# Mutating a minibinder against a Bacteroidales DUF4313 protein

A proline, flanked by a tyrosine and a methionine in a surface loop, marked the binding site on the target, a DUF4313 domain-containing protein from Bacteroidales. All structures and binding outcomes described here were computed, and none was measured.

Target sequence: MNTQLAIIRSKGKEHICYREEECFVDVSYPMVTFTKGEDDFEIVKCDHPSMEETFLYQESRLSIVIEMYHNGWPALSLKDPVTHEIYTVLTVNLEDKAAFSLPDRAFVDINNNPDAMEFLLSNKLAEDTGYRRQSGWVSYPMVTLNLPTFYRLDPHAFSAILNIR

Starting binder, 77 residues: QRRLRKLRVALKYALRILQQFARQNGDMTEDEVAKIYQKLSQRGSEASLDILYRIMYLARNQDPEELTALLRSIAEQ

Structure prediction before any mutation:
Amino acid sequence: MNTQLAIIRSKGKEHICYREEECFVDVSYPMVTFTKGEDDFEIVKCDHPSMEETFLYQESRLSIVIEMYHNGWPALSLKDPVTHEIYTVLTVNLEDKAAFSLPDRAFVDINNNPDAMEFLLSNKLAEDTGYRRQSGWVSYPMVTLNLPTFYRLDPHAFSAILNIR
Amino acid sequence: QRRLRKLRVALKYALRILQQFARQNGDMTEDEVAKIYQKLSQRGSEASLDILYRIMYLARNQDPEELTALLRSIAEQ
């Protein structure tokens, strides 16, 4: 897959962007572009990916994994960094027409993971959109994922996920 | 023109989002999405960018009924 990604910093904010010949295109807002010689921005250097970074969840140090459901929604899991066994799946795939996938949006499985929202927000992995979707007896929150963080965690795997879409 | 190049790049990636919307929303076909792409490509850059901003606003606020209505209005112009 030939689409390359970059982290762009502009006005104190980071954007994960597709790299084009003369510009960068925000993956979440494709009308937002950064053009060399026209816009004020910098390309953030990611010399040392944080692939070994772990997070404390329910008293365990776990690695976070980002993948994609078959319908295009991001999928987040926590795994044991030594055994590679899945500890839990933080997201839920709500296959309803009333919502559609965006590269930075996911529903959080608070039904199986009561601590998941606090975990994601306190580690700055996501922000709460305020949107909720009822499925069965549960009102599932939607979050916006901090895509630059996931890119830093594993740039190759993250790039592969976006190029599949 | 600088604005036209920005529009063409934005539309390239916005088309992926619109195609995903059509697949997830049975009320719209991929042929209808292709018509919208064609019409936005043929308009002036300012008008098409304003419409793209509105499309993305509705998409990110999870308003599929209003988004579908907007997309069909564009296709019928």

Binder helices 1 and 3 met the target loop at Tyr29, Pro30 and Met31. Helix 1 also reached the target's acidic Glu20, Glu22 and Glu38, while helices 1, 3 and 4 converged on target Phe100. Each mutant was made from the working design, the best found up to that point.

## Mutant 1: Arg5→Lys/Arg60→Phe

Binder Arg5, in helix 1, formed a salt bridge with target Glu22. Arg60, in helix 3, paired with target Asp104, hydrogen-bonded to Tyr29 and lay against Leu102 and Arg105. This mutant's predicted binding fell far short of the working design's. It could not be placed reliably on the target, leaving no new contacts to examine. Phenylalanine lacks arginine's charge and hydrogen-bond donors, making it the likelier cause.

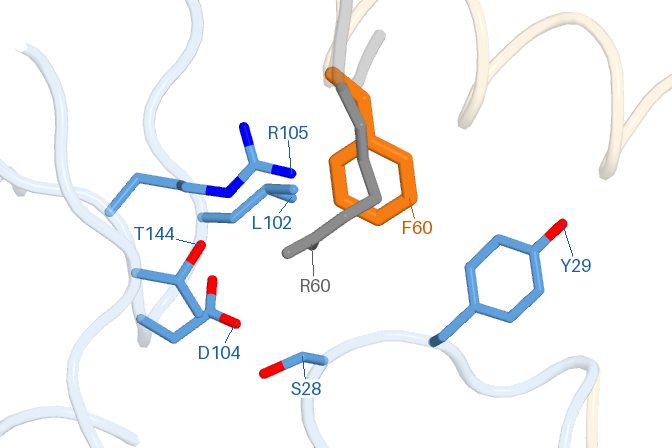
Arg60→Phe near target Tyr29, Leu102 and Asp104, with the old side chain gray, the new one orange and target residues blue. Only one of the repeated predictions is pictured each time, with dashes for its possible hydrogen bonds; the text follows the consensus of the predictions, so the two can differ.

## Mutant 2: Gln24→Trp/Arg60→Lys

Gln24, in binder helix 1, hydrogen-bonded to target Asn71 and Ser101, while Arg60 linked target Tyr29 and Asp104. With these mutations, the binder was expected to bind less strongly. The pose shifted, and Trp24 rested against target Asn71, Gly72 and Ala98 without hydrogen bonds. Lys60 kept the salt bridge but lost the hydrogen bond to Tyr29. Polar losses at either position could have been responsible.

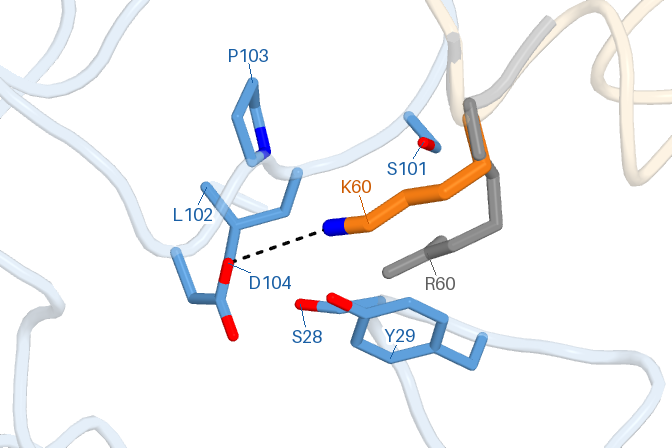
Arg60→Lys near target Tyr29 and Asp104, with the old binder laid onto the new pose.

## Mutant 3: Arg2→Trp/Phe21→Ile

In binder helix 1, Arg2 paired with target Glu38, and Phe21 leaned on target Phe100. Put simply, the mutant was predicted to stick about as tightly as before. Trp2 only grazed Glu38, while Ile21 still met Phe100. This suggested that the Arg2 salt bridge was dispensable and that an aliphatic side chain could serve at position 21.

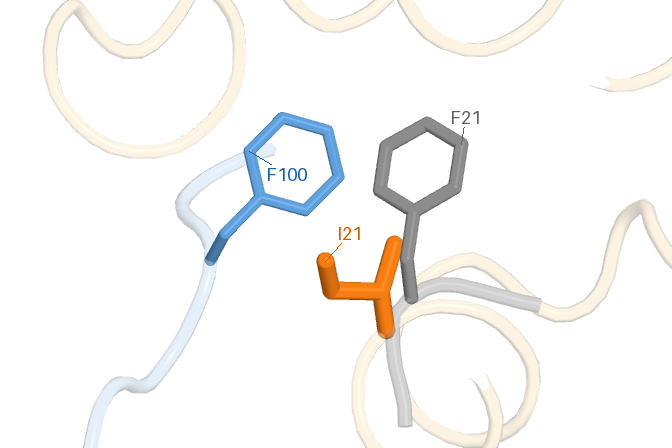
Phe21→Ile beside target Phe100.

## Mutant 4: Arg60→Ala/Gln62→Glu

Binder Arg60 engaged target Tyr29, Leu102 and Asp104. Gln62, in the following binder loop, touched target Ala99 and Met142 and hydrogen-bonded to the Phe100 backbone. The mutant underperformed the working design in modelled binding. Ala60 still touched Tyr29 and kept a backbone hydrogen bond to target Arg105, but could not pair with Asp104. Glu62 exchanged its hydrogen bond for a salt bridge with Arg105, which apparently did not repay the losses.

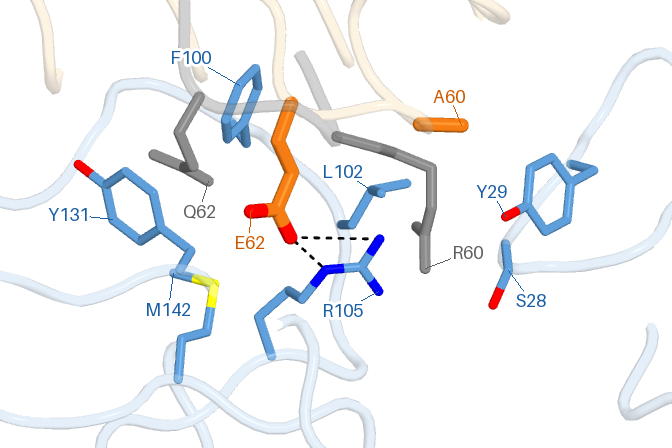
Arg60→Ala/Gln62→Glu among target Tyr29, Phe100, Arg105 and Met142.

## Mutant 5: Gln20→Arg

Gln20, in binder helix 1, hydrogen-bonded to target Ser101 and the Asn71 backbone. With arginine there, the binder was expected to bind about as strongly. Arg20 lay against Ser101 and made neither bond. Those bonds probably contributed little overall, as often happens when water can satisfy the same groups. The starting binder remained the working design.

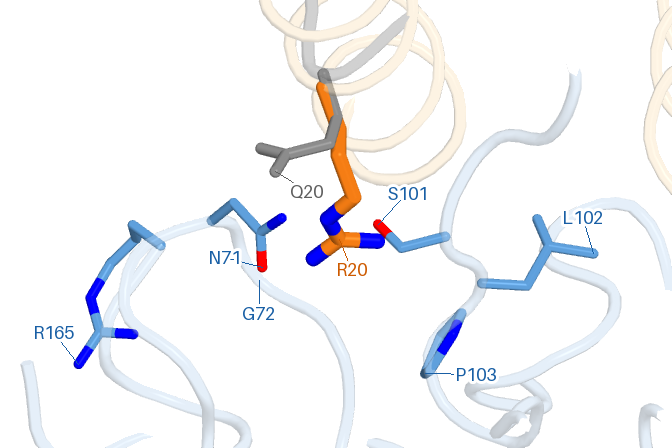
Gln20→Arg near target Asn71 and Ser101.

## Mutant 6: Ser45→Val/Tyr53→Asp

In binder helix 3, Ser45 had no persistent target contact, and Tyr53 rested on target Met31. In short, these mutations were predicted to make the binder stick more tightly, and both were carried forward.

Val45 stayed off the interface, and Asp53 only brushed Met31. Binder Leu52 now settled against Met31, and binder Lys6 hydrogen-bonded to its backbone. Removing the bulky ring may have let the target loop seat better, although an effect of Val45 within the binder could not be excluded.

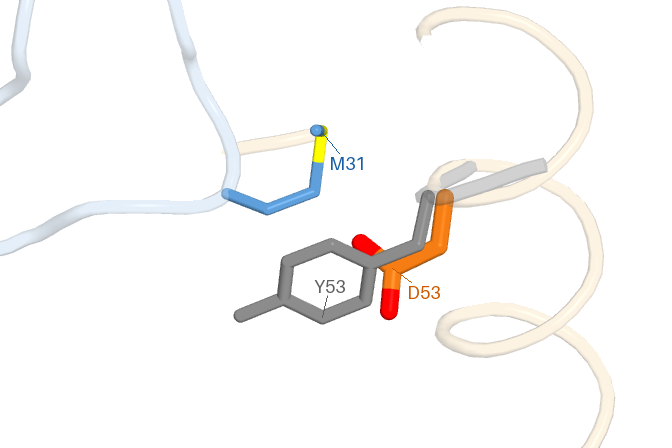
Tyr53→Asp beside target Met31.

## Mutant 7: Arg60→Tyr/Gln62→Arg

Binder Arg60 still bonded to target Tyr29 and Asp104, while binder Gln62 contacted target Phe100, Tyr131 and Met142. The mutant's computed binding was far poorer than the working design's. No dependable model of the complex emerged. Tyrosine could not replace the salt bridge, and Arg62 might have been repelled by target Arg105, but no contacts were available to test either idea.

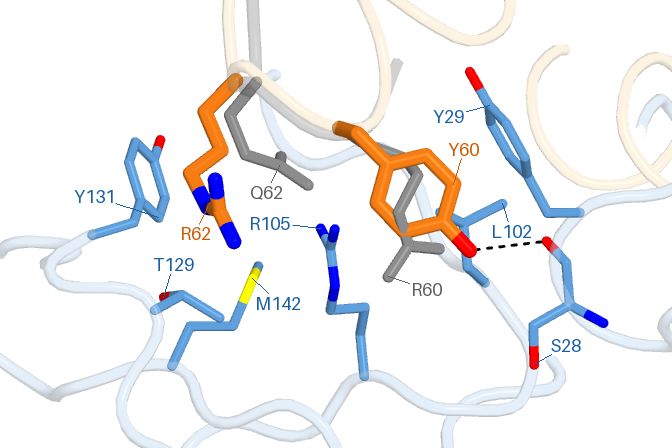
Arg60→Tyr/Gln62→Arg with target Tyr29, Arg105, Tyr131 and Met142.

## Mutant 8: Val9→Ile/Ala10→Gln

In binder helix 1, Val9 touched the target strand residues Cys23 and Val25, and Ala10 touched target Met31. So mutated, the binder was expected to bind more strongly, and both mutations joined the working design.

Ile9 lay against target Glu20. Gln10 hydrogen-bonded to the backbone of target Pro30 and Met31 and reached Thr33. Binder Lys6 moved its hydrogen bond from Met31 to target Thr35. A glutamine amide suits exposed loop backbone and plausibly helped, but its effect was not separated from that of Ile9.

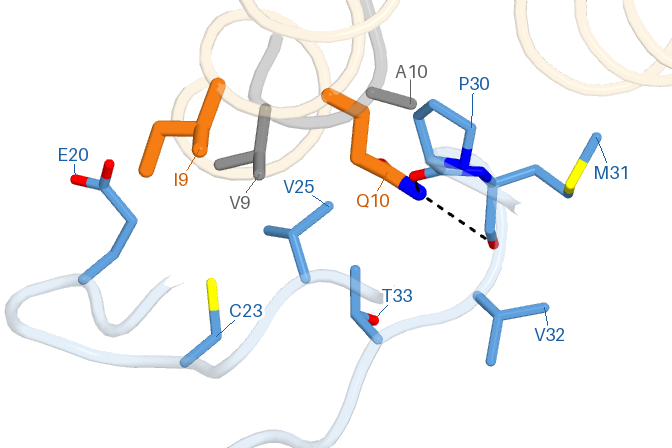
Val9→Ile/Ala10→Gln near target Glu20, Pro30, Met31 and Thr33.

## Mutant 9: Arg2→Gln/Leu52→Val

Binder Arg2 paired with target Glu38, and Leu52, in helix 3, covered target Met31. Simply put, the mutant was predicted to stick less tightly. Gln2 turned to target Glu22, while the shorter Val52 made no lasting target contact. Since mutant 3 had tolerated losing Arg2, the missing hydrophobic contact at position 52 seemed the better explanation.

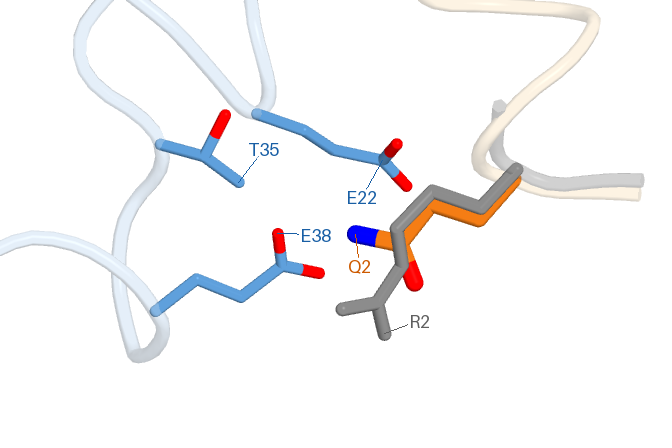
Arg2→Gln near target Glu22, Thr35 and Glu38.

## Mutant 10: Arg16→Thr/Arg60→Lys

Arg16, in binder helix 1, skimmed target Thr3, Tyr18 and Arg165. Binder Arg60 bonded to target Tyr29, Asp104 and, by now, the Ser28 backbone. In predicted binding, this mutant trailed the working design by a wide margin.

Thr16 only brushed Arg165. Lys60 stayed against target Tyr29 and Leu102 but lost the salt bridge and side-chain hydrogen bonds. As in mutant 2, lysine's amine seemed unable to serve several partners as arginine's broad guanidinium did, though Thr16 may have added to the cost.

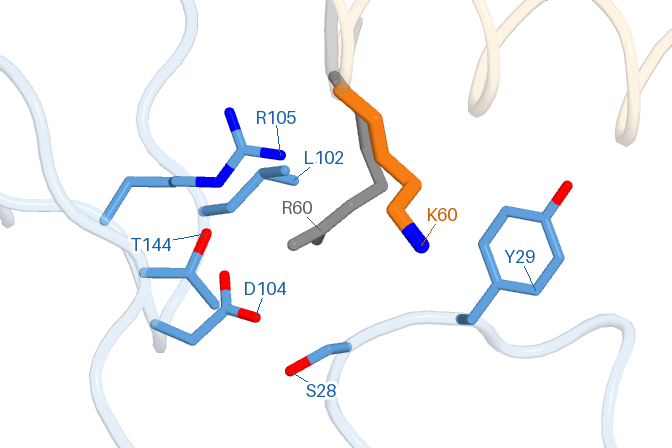
Arg60→Lys among target Ser28, Tyr29, Leu102 and Asp104.

## Mutant 11: Gln10→Tyr/Asp53→Glu

Binder Gln10 bonded to the target backbone at Pro30 and Met31, and binder Asp53 lightly touched Met31. With these mutations, the binder was expected to bind much less strongly. Tyr10 lay over both target residues without hydrogen-bonding, and Glu53 found no steady partner. Binder Lys6 also lost target Cys23, Thr33 and Thr35. The ring probably fitted poorly where the amide had been, although Glu53 was not tested alone.

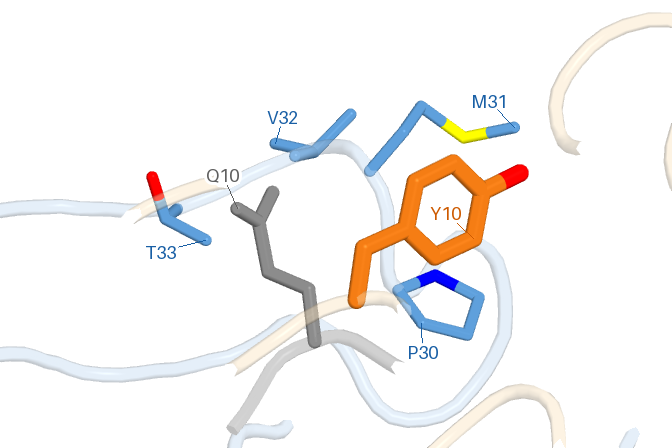
Gln10→Tyr beside target Pro30, Met31 and Thr33.

## Mutant 12: Ala14→Pro

Ala14, within binder helix 1, sat against target Pro30. Put simply, proline was predicted to make the binder stick far less tightly. Pro14 still touched Pro30, but binder Gln10 lost its hydrogen bond to that residue, and binder Lys6 left target Cys23 and Thr33. Proline lacks the backbone NH that a helix needs, so distortion probably spread to neighbouring turns.

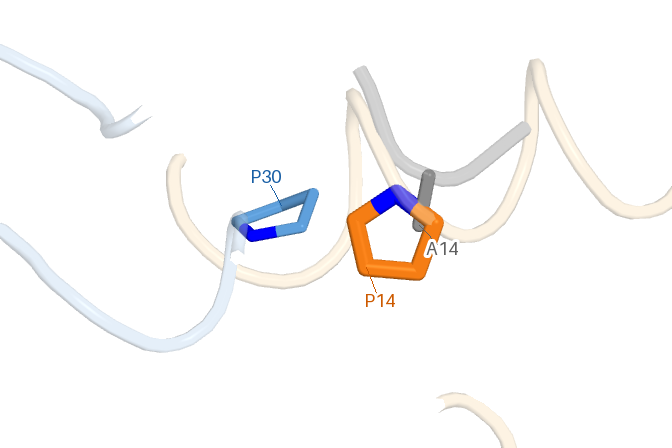
Ala14→Pro beside target Pro30.

## Mutant 13: Leu52→Ile

Binder Leu52 reached from helix 3 to target Met31. The isoleucine mutant underperformed the working design in computed binding. Ile52 lost steady contact with the target, and new Met31 contacts from binder Leu49 and Asp53 apparently did not compensate. Isoleucine and valine both branch next to the backbone and both lost Met31, suggesting that leucine's shape mattered beyond its hydrophobicity.

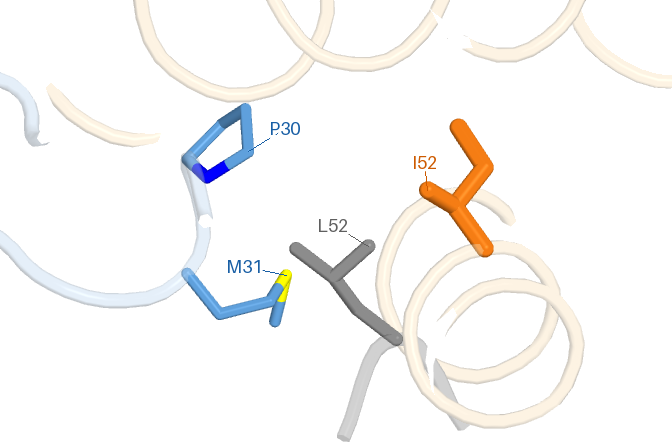
Leu52→Ile near target Pro30 and Met31.

## Mutant 14: Arg5→Trp/Phe21→Tyr

In binder helix 1, Arg5 paired with target Glu22, and Phe21 met target Phe100. Given these mutations, the binder was expected to bind about as strongly, and neither was kept. Trp5 spread over target Glu22, Cys23 and Thr35, perhaps offsetting the salt bridges lost there and at binder Arg2. Tyr21 preserved the Phe100 contact, as isoleucine had.

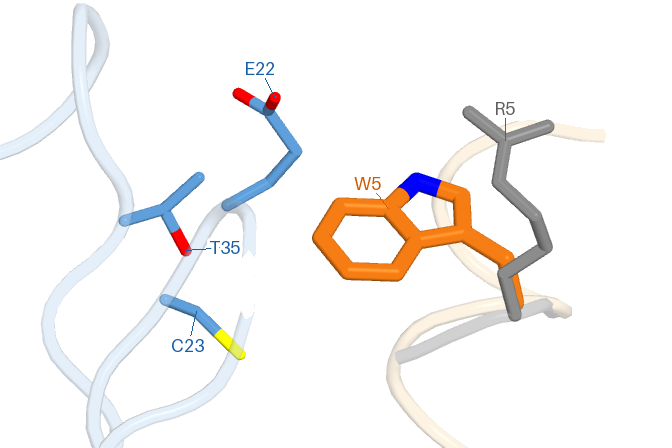
Arg5→Trp near target Glu22, Cys23 and Thr35.

## Mutant 15: Gln10→Pro

Binder Gln10 hydrogen-bonded to the backbone of target Pro30 and Met31 and touched Thr33. In short, this mutation greatly loosened the binder's predicted hold. Pro10 retained only the Thr33 contact, and binder Lys6 lost target Cys23, Thr33 and Thr35. As with tyrosine, losing the amide was a likely cause, here probably compounded by strain in helix 1.

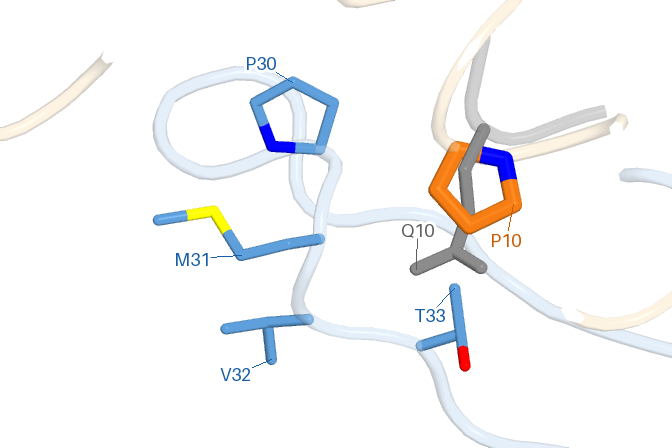
Gln10→Pro beside target Pro30, Met31 and Thr33.

## Mutant 16: Tyr13→Ile/Ile17→Val

In binder helix 1, Tyr13 lay across target Tyr18 and Val25 and hydrogen-bonded to Glu20, while Ile17 touched target Pro30 and Phe100. The mutant's modelled binding fell below the working design's. Ile13 contacted Tyr18, Val25 and Pro30 but lost Glu20, as did binder Lys12. Val17 touched target Leu102 in place of its former partners. Either the missing hydroxyl or the smaller side chains could have accounted for the decline.

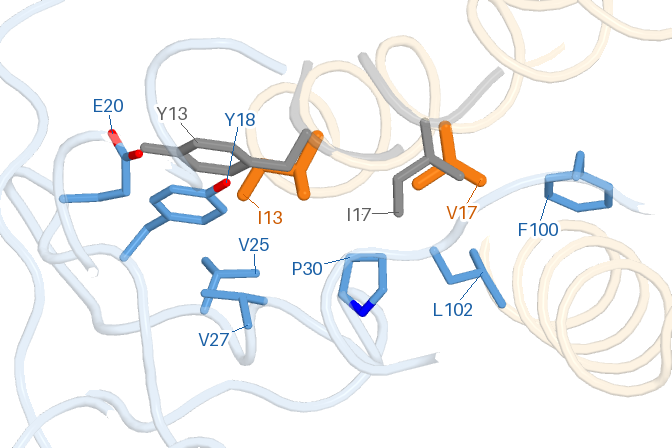
Tyr13→Ile/Ile17→Val among target Tyr18, Glu20, Pro30, Phe100 and Leu102.

## Mutant 17: Asn25→Thr

Asn25, late in binder helix 1, had no consistent contact with the target. With threonine there, the binder was expected to bind more strongly, and the mutation was kept. Thr25 merely grazed target Lys97, which hardly explained the gain. Binder Gln24 added contact with target Phe100 and Ser101, and binder Ile17 exchanged Phe100 for target Pro103, so the benefit may have been indirect.

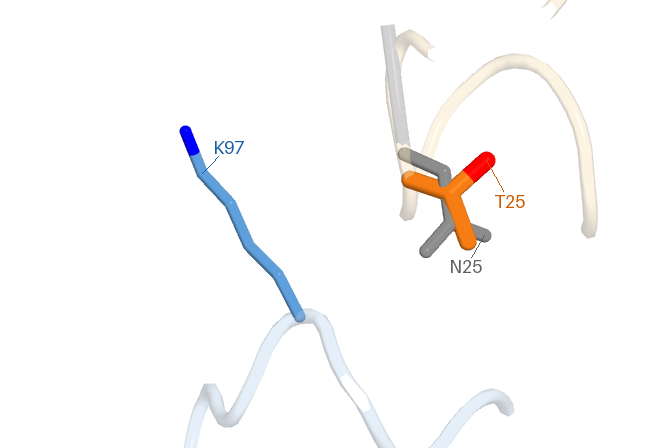
Asn25→Thr near target Lys97.

## The final design

Mutant 17 was the best design overall, carrying Val9→Ile/Ala10→Gln/Asn25→Thr/Ser45→Val/Tyr53→Asp. Its predicted binding was far better than the starting binder's, and its interface was modelled with confidence.

Final sequence: QRRLRKLRIQLKYALRILQQFARQTGDMTEDEVAKIYQKLSQRGVEASLDILDRIMYLARNQDPEELTALLRSIAEQ

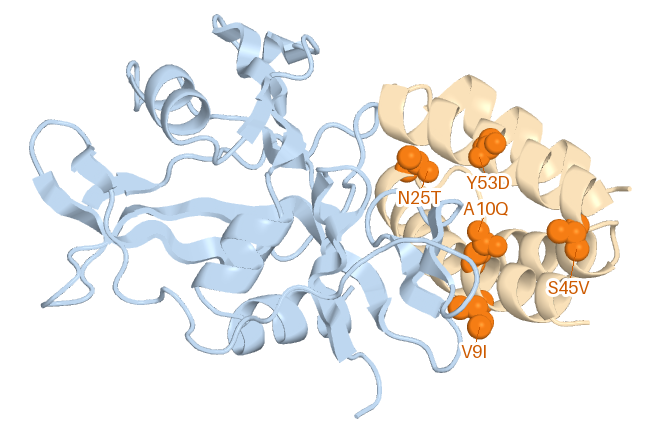
The whole final complex, with the target pale blue, the binder pale orange and side chains that differ from the start as orange spheres.

## What this target wanted from a binder

The predictions favored a close fit around the target loop at Tyr29, Pro30 and Met31. Single mutations gave the clearest support for three binder residues: Gln10 to hydrogen-bond to the loop backbone, helix-friendly Ala14 rather than proline against Pro30, and Leu52 to reach Met31. Arginine was favored at binder position 60, linking target Ser28, Tyr29 and Asp104. Every mutant lacking it fared worse, although each carried a second mutation.

Binder Tyr13 and Ile17 were favored as a pair over smaller residues. Ile9, Val45 and Asp53 arrived in successful pairs, whereas Thr25 helped alone. Position 21 accepted phenylalanine, tyrosine or isoleucine against target Phe100, and positions 2, 5 and 20 tolerated losing their polar contacts.

The predictions argued against proline within helix 1, β-branched residues at position 52 and, less directly, an aromatic ring at position 10 or any substitute for Arg60, even lysine.